# Mutating a helical minibinder against interleukin-7

The target is mammalian interleukin-7, a cytokine that supports lymphocyte development, and the binder is a helical protein of 91 residues.

Target sequence: MYLYVLLACVSWVLESHSAPMKIVSGSTQDNHTAVCAEIEKELMADNVTYKGSFERPQNTSEELCYGKFIEGFISTLNNISTKHKNDWHIEKVCKNMRQLTKICPKLKLTGHNCITEKSNFSKFKEALQSVVISIEGWKSCKRIKGVL

Starting design: SEAEELREENMSMAAALIRVAQRYQEANASKSLMLILLRNVLRLMRKAGEPESVLQQIRRWMEQVDTPEGRQRVIREIKRFLREFLRRMAQ

In silico complex, binder last:
């Protein structure tokens, strides 16, 4: 509740920068937001922790690297799903991440020097959530020019 | 314009964070999600040109979410902040 109200206050501050804009009606319908929401829903529902070392993005705000980061997430989730076939949440996240790459041409733009670091599963999951939330915030997945 | 595009991107991100917060409320989300949301609030407030004192307050909240007691303190402080914010807007 309180984080929701805080974000509403943030929206009010953003509107005070001159142009009137309704946040609820400001987003055009895009399939990437729905896919991101499904990924986030499955991650929130899954409390399973896996032992071992996982590669996570060092900087989850490096948007030019998101395509590369998503590929790494898919590879890691696929390995987990193969080893732990009863975790249907992980399988569904992996499936939805593949769908996200199919519908989001912006993710095909990849930078170089996309740094990852070793982490536990909890920090890997946090990085995955952060990247997916950022992609949900994109106005469009189809603007390849002007991103770079 | 470039300023208009930046504003539109910031508003799209704010809308996404509101949707995430609503899902958080429904799903009993973890401390990790609370930290992710606060980090994005900080980023948006910085892009909006908010004073450093506001940014520092958000950073202090982010430092406190590791423990249940810290999270309760952050919630109380957010409540107080919102009361003051709403009071100003009523004028």
């Amino acid at each position: 509740m309180y984080l929701y109200v805080l974000l509403a206050c943030v929206s009010w501050v953003l509107e005070s920068h001159s142009a009137p804009m309704k946040i609820v009606s400001g987003s055009t319908q895009d399939n990437h937001t729905a896919v991101c929401a499904e990924i986030e829903k499955e991650l929130m529902a899954d409390n399973v922790t896996y032992k071992g070392s996982f590669e996570r993005p060092q900087n989850t705000s490096e948007e030019l690297c998101y395509g590369k980061f998503i590929e790494g997430f898919i590879s890691t989730l696929n390995n987990i799903s193969t080893k732990h076939k009863n975790d249907w949440h992980i399988e569904k996240v992996c499936k939805n991440m593949r769908q996200l790459t199919k519908i989001c041409p912006k993710l095909k733009l990849t930078g170089h020097n996309c740094i990852t670091e070793k982490s536990n599963f909890s920090k890997f999951k946090e990085a995955l959530q952060s990247v997916v939330i950022s992609i949900e915030g994109w106005k469009s997945c189809k603007r390849i020019k002007g991103v770079l | 314009s470039e300023a208009e595009e930046l504003r539109e991107e910031n508003m799209s991100m704010a809308a996404a964070l509101i949707r995430v917060a609503q899902r958080y409320q429904e799903a009993n989300a973890s401390k990790s999600l609370m930290l992710i949301l606060l980090r994005n609030v900080l980023r948006l407030m910085r892009k909006a040109g908010e004073p450093e004192s506001v940014l520092q307050q958000i950073r202090r909240w982010m430092e406190q979410v590791d423990t249940p007691e810290g999270r309760q303190r952050v919630i109380r402080e957010i409540k107080r902040f919102l009361r003051e914010f709403l009071r100003r807007m009523a004028q």

All structures here are computed, and every outcome comes from a computed assessment of the interface, not from measurement.

The starting design sits mainly on its first two helices. Along helix 1, binder E8, R19 and R23 form salt bridges with target K139, E136 and E40, while S12 and M13 hydrogen-bond to the backbone of target G137. On helix 2, binder I36 lies across target E126, Q129 and S130. Both helices also join helix 4 in cradling the target's greasy N-terminal segment.

Each step mutates the baseline, the best design so far, and is compared with it. Mutations are always in the binder.

## 1. A21V and Q22N

Binder A21 and Q22, neighbors on helix 1, both rest against target Y4. With A21V and Q22N, predicted binding goes down. The complex has no reliable placement, so new contacts cannot be read. Valine and asparagine both favor helices less than the residues they replace, which may contribute.

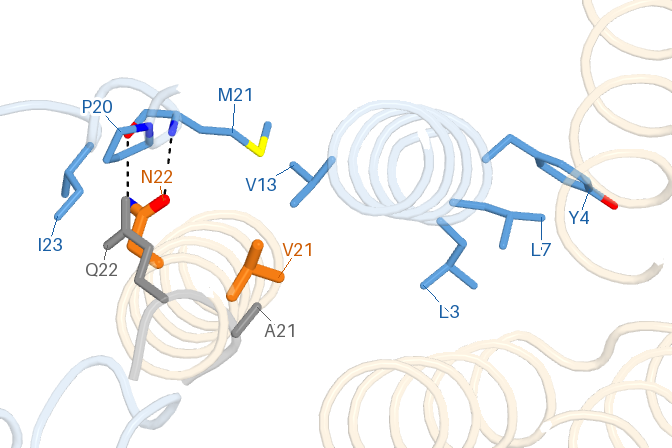
A21V and Q22N near target Y4, L7 and I23, with old side chains gray, new ones orange and target residues blue. Dashes in these pictures mark polar contacts in a single prediction; only those that persist from model to model count as bonds in the text.

## 2. S12H and M34L

Binder S12 hydrogen-bonds to the backbone of target G137 and lies against K139; binder M34, on helix 2, touches target L3. The variant is predicted to bind less avidly than the baseline, and its position on the target is uncertain. A histidine ring may not fit where a small hydroxyl reaches the backbone, though M34L could also be responsible.

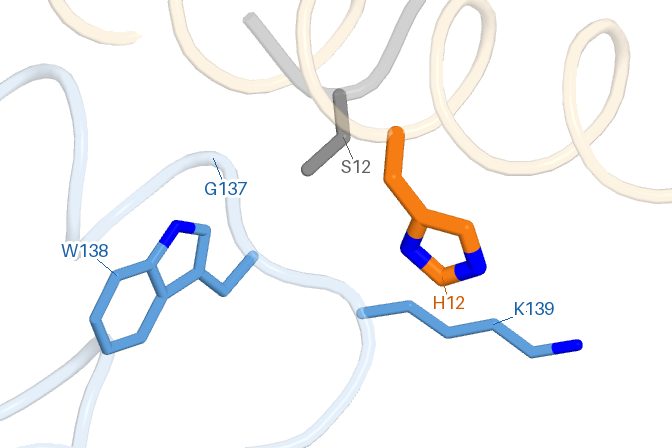
S12H beside target G137, W138 and K139.

## 3. L17D and R39K

Binder L17, on helix 1, contacts target L7, and binder R39, on helix 2, grazes target E126. With both mutations, the binder is expected to bind far worse, and no dependable complex emerges. Lysine preserves the charge at 39, so the likelier culprit is aspartate, which puts a charge into a hydrophobic contact.

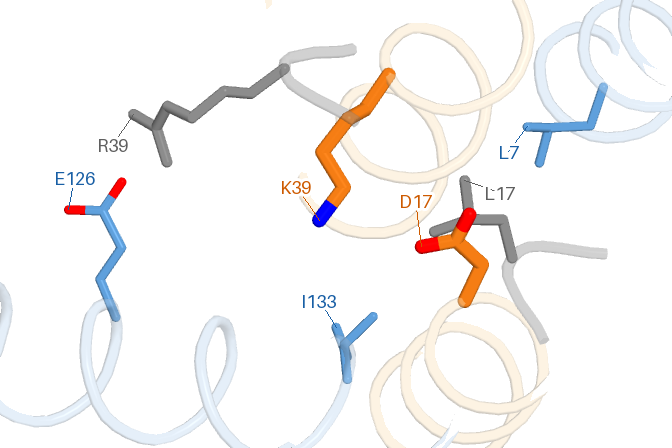
R39K and L17D overlaid on the baseline pose, with target L7, E126 and I133.

## 4. S12T and A21V

Binder S12 sits against target G137 and K139, and binder A21 against target Y4. The computed verdict on this pair is a large loss, with the docking unresolved. Both mutations put β-branched residues into helix 1. Serine 12 may have little spare room, but A21V also featured in step 1, so the blame cannot be divided.

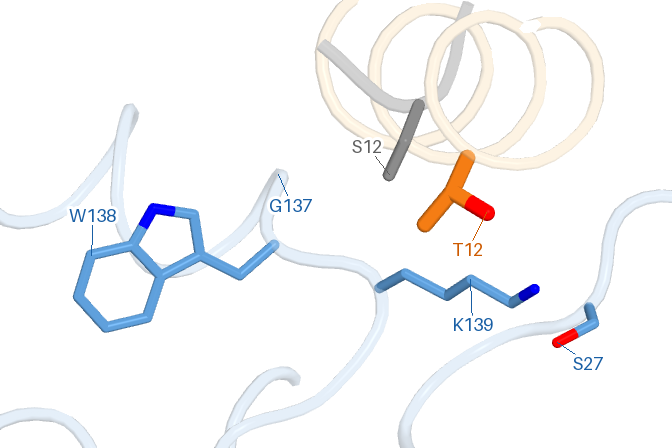
S12T with target S27, G137, W138 and K139.

## 5. M13P and L44M

Binder M13 lies on target S134 and G137, making a backbone hydrogen bond to the latter; binder L44, on helix 2, touches target V10. So mutated, the binder is predicted to bind much less strongly and finds no settled position. Proline lacks an amide hydrogen and distorts helices, making it more suspect than the conservative L44M.

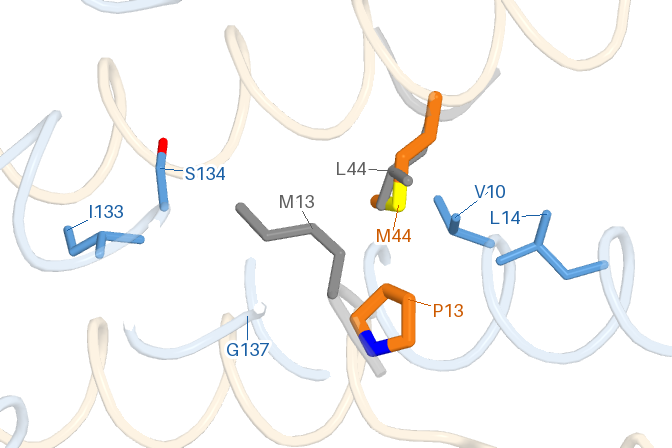
L44M and M13P overlaid on the baseline pose, near target V10, S134 and G137.

## 6. E5K and V20F

Binder E5, early in helix 1, only brushes target R143, while binder V20 sits on target I133. The modelled hold on the target becomes much looser, and the arrangement of the chains is unclear. Phenylalanine may be too large for valine's spot, and lysine could be repelled by the target arginine.

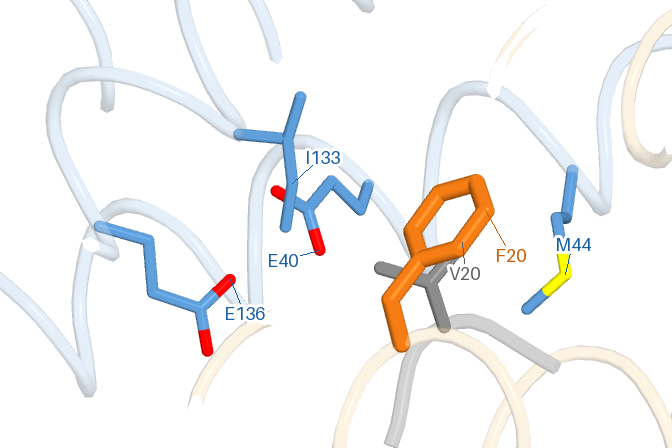
V20F among target E40, M44, I133 and E136.

## 7. E8W and M13F

Binder E8 pairs with target K139, and binder M13 covers target S134 and G137. Predicted binding goes down sharply, leaving no trustworthy complex to inspect. Tryptophan cannot keep the salt bridge. At 13, neither proline nor phenylalanine has methionine's flexibility, which may matter so close to the target backbone.

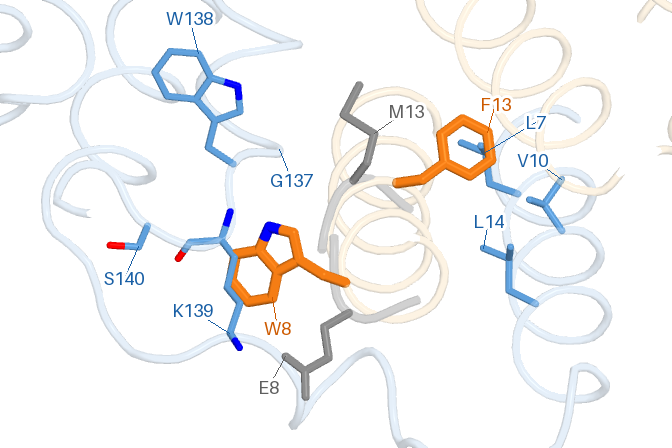
M13F and E8W overlaid on the baseline pose, near target L14, G137 and K139.

## 8. N40H and L42E

Binder N40 and L42, both on helix 2, have no persistent contact with the target. This variant is predicted to bind more avidly than the baseline, and both mutations are carried forward.

Binder H40 now rests on target I133, while E42 stays out of contact. The imidazole plausibly covers hydrophobic surface that asparagine leaves open, although an indirect benefit from L42E cannot be excluded.

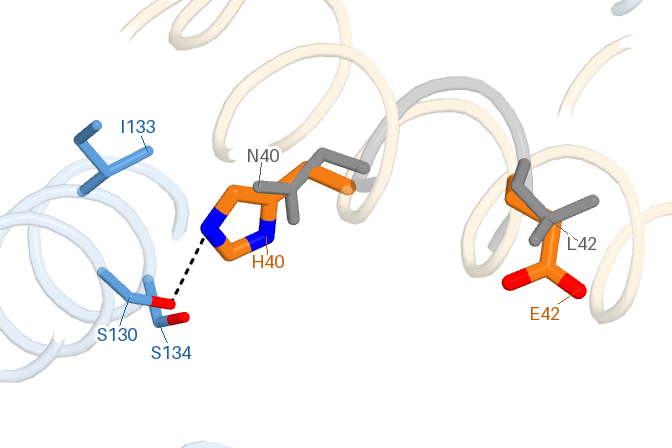
N40H and L42E, with target S130, I133 and S134.

## 9. E63Q and E84R

Binder E63, on helix 3, and E84, on helix 4, lie outside the interface. With these mutations the binder is expected to bind about equally well, so the baseline stays. Neither new residue engages the target, and making the binder more positive at these sites appears to matter little.

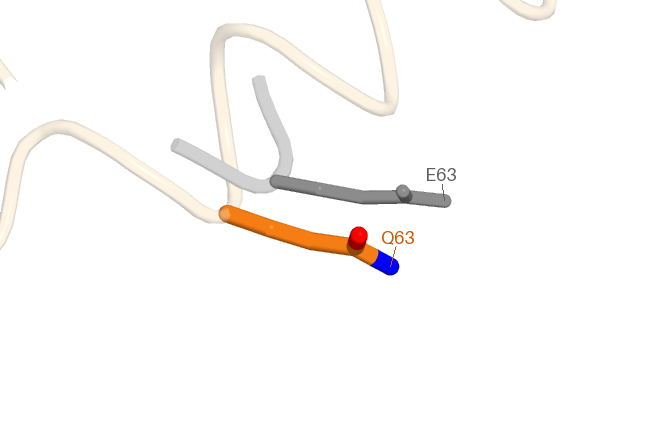
E63Q, with no target residue close enough to draw.

## 10. R43L and I78Y

Binder R43, on helix 2, lies against target loop residue S61 and hydrogen-bonds to it; binder I78, on helix 4, grazes target Y2 and L6. The prediction comes out as a loss.

Binder L43 only skims target S61, and Y78 makes no lasting contact. The binder shifts, bringing its I36 onto target I133 but taking its A27 off target M44. Leucine's inability to keep the hydrogen bond is a plausible cause, though tyrosine may also disturb the packing.

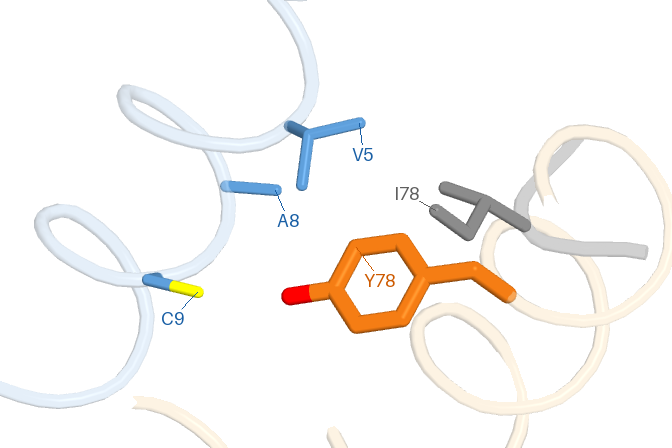
I78Y near target V5, A8 and C9, with the baseline binder overlaid on the variant's pose.

## 11. I18A and Y24R

On helix 1, binder I18 contacts target L7, and binder Y24 lightly touches target M44. The mutated binder is expected to bind much less strongly, with no convincing placement. Alanine removes hydrophobic bulk, and arginine trades an aromatic ring for a charge beside the target methionine. Either could hurt.

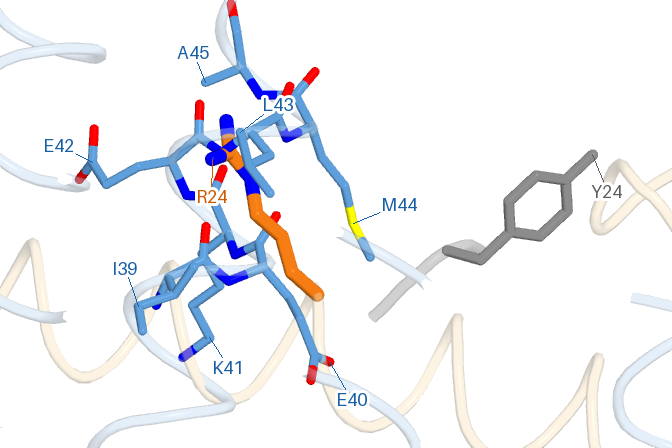
Y24R overlaid on the baseline pose, near target E40, K41 and M44.

## 12. R23Q and M34W

Binder R23, on helix 1, forms salt bridges with target E40 and E136 and lies along A37 and K41. Binder M34 just reaches target L3. The predicted grip is far looser, and the docking becomes ambiguous. Glutamine is shorter and neutral, so it probably cannot bridge the two carboxylates; the bulky tryptophan may add to the damage.

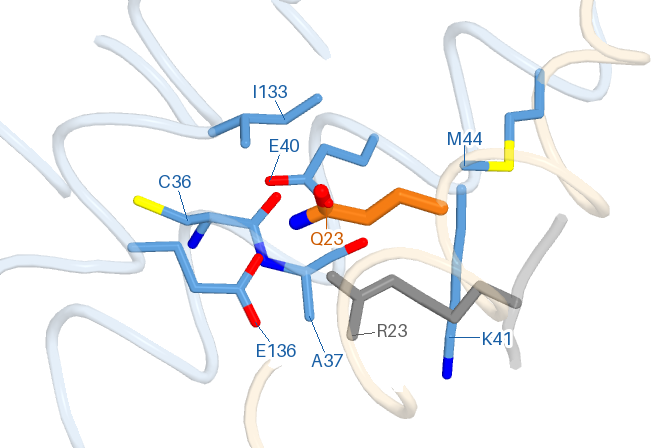
R23Q overlaid on the baseline pose, among target A37, E40, K41 and E136.

## 13. E63Q and G70A

Neither binder E63, on helix 3, nor G70, on helix 4, has a stable target contact. Predicted binding goes up substantially, and this pair joins the baseline.

The new residues remain off the interface, but the binder repositions. Its S32 gains a hydrogen bond to target E126 and its L33 meets target Q129, while its V41 leaves target L7. Local contacts do not explain the gain. Since E63Q appeared in the neutral step 9, alanine may be steadying helix 4 better than glycine, but G70A is never tested alone.

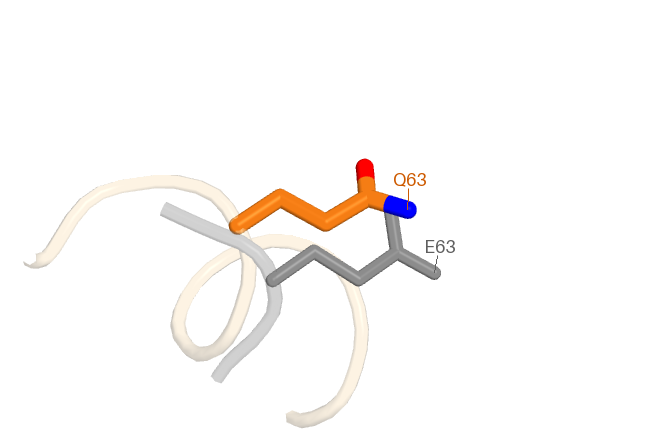
E63Q, with the earlier binder overlaid on the variant's pose and no target residue close enough to draw.

## 14. E8V and A27L

Binder E8 lies against target K139 in a salt bridge, and binder A27, on helix 1, nestles on target M44. The variant is predicted to bind far less avidly than the baseline, and cannot be positioned with confidence. As in step 7, removing the glutamate forfeits a charge pair. Leucine may also crowd the target methionine.

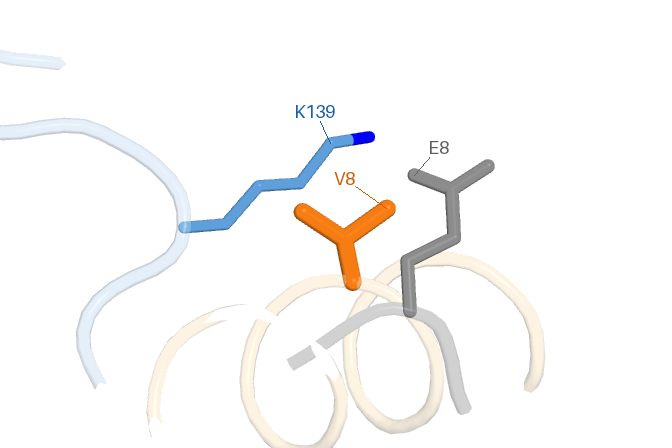
E8V overlaid on the baseline pose, beside target K139.

## 15. E9A and A16V

On helix 1, binder E9 hydrogen-bonds to the backbone of target K139, and binder A16 touches target E136. With both mutations, modelled binding is about equally good, and neither is kept.

Binder A9 only grazes target G137, while V16 contacts both E136 and G137. Binder E8 stops packing against target K139, and the hydrogen bonds from binder S12 to K139 and binder M13 to G137 disappear. Valine's extra contact may compensate, or those interactions may contribute little.

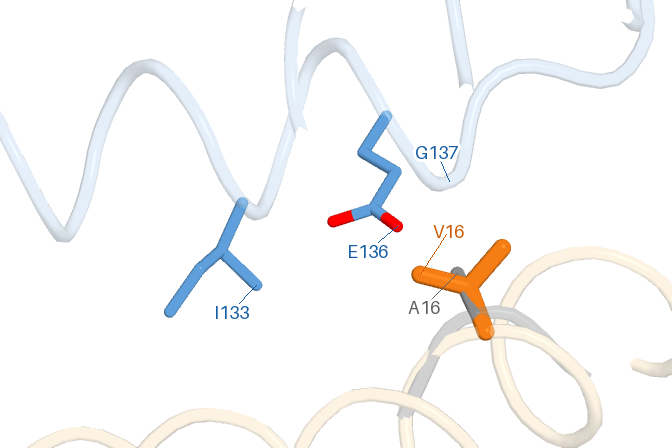
A16V with target I133, E136 and G137.

## 16. R23W and Y24F

Binder R23 bridges target E40 and E136, while binder Y24 now rests on target M44 and hydrogen-bonds to Q129. The computed result is a large loss, with no credible docking. Tryptophan, like glutamine earlier, removes the charge between two acidic residues. Phenylalanine keeps the ring at 24 but lacks the hydroxyl, so both mutations may cost polar contacts.

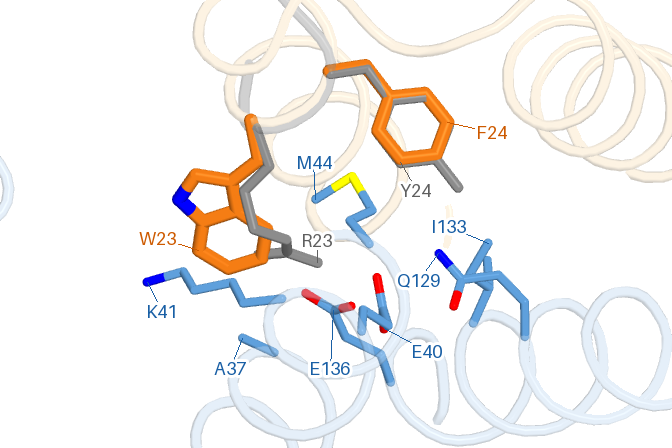
R23W and Y24F overlaid on the baseline pose, near target E40, M44, Q129 and E136.

## 17. E9D and L33V

Binder E9 bonds to the backbone of target K139, and binder L33, on helix 2, lies on target M44 and Q129. The mutated binder is predicted to bind about as strongly, so the baseline stands.

Both shorter side chains retain only glancing contacts. Binder E8 again stops packing on target K139, and binder S32 loses its bond to target E126. Together with step 15, this suggests that the hydrogen bond from position 9 is dispensable.

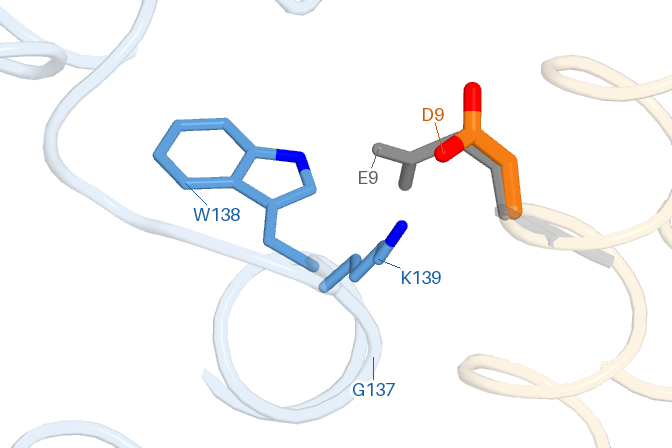
E9D beside target G137, W138 and K139.

## 18. Q25E and S32R

Binder Q25, on helix 1, now has no regular target partner, and binder S32, on helix 2, hydrogen-bonds to target E126. The expected hold is neither appreciably tighter nor looser, and the baseline is retained. Binder E25 stays out of contact, while R32 forms a salt bridge with target E126. Swapping one polar interaction for another probably gains little here.

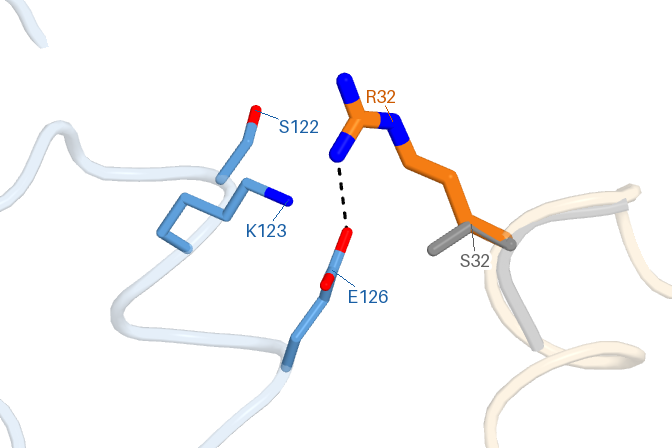
S32R near target S122, K123 and E126.

## The final design and what the target wants

The best design comes from step 13 and carries N40H, L42E, E63Q and G70A. It is predicted to bind far better than the start, through a confidently modelled interface.

Final design: SEAEELREENMSMAAALIRVAQRYQEANASKSLMLILLRHVERLMRKAGEPESVLQQIRRWMQQVDTPEARQRVIREIKRFLREFLRRMAQ

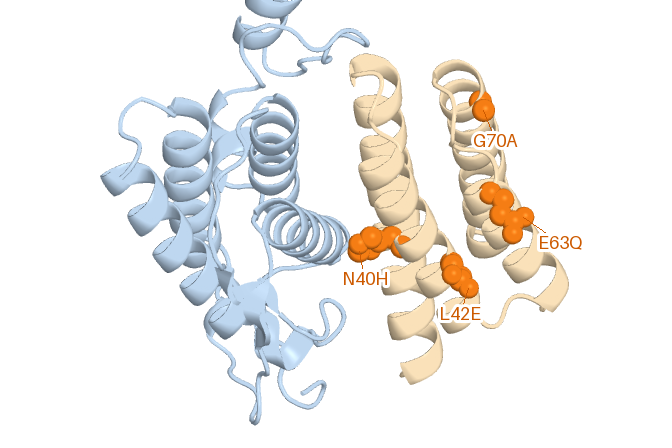
The final complex, with the target pale blue, the binder pale orange and the mutated side chains as orange spheres.

The predictions favor binder helices 1 and 2 lying across the target's helical surface at A37 to M44 and E126 to G137, and reaching the loop at K139. The target's N-terminal segment no longer figures among the main contacts. Because mutations come in pairs, each preference at a single position is an inference.

The clearest is for complementary charge: binder R23 between target E40 and E136, and binder E8 at target K139. Binder R19 also pairs with target E136 but is untested. Close packing appears to suit serine at binder position 12, flexible methionine at 13, and compact valine and alanine at 20 and 27. Polar side chains that also pack suit the rest: binder Y24 at target M44 and Q129, R43 at target S61, and H40, which finally hydrogen-bonds to target S130 and covers I133 and S134. Binder I36 supplies further packing, also untested, while positions 9, 16, 32 and 33 seem more forgiving.

The predictions argue against removing the charges at binder 8 and 23, enlarging the snug positions, or putting proline or a buried charge into helix 1. They also favor attention to the scaffold, since the largest computed gain comes from residues that do not touch the target.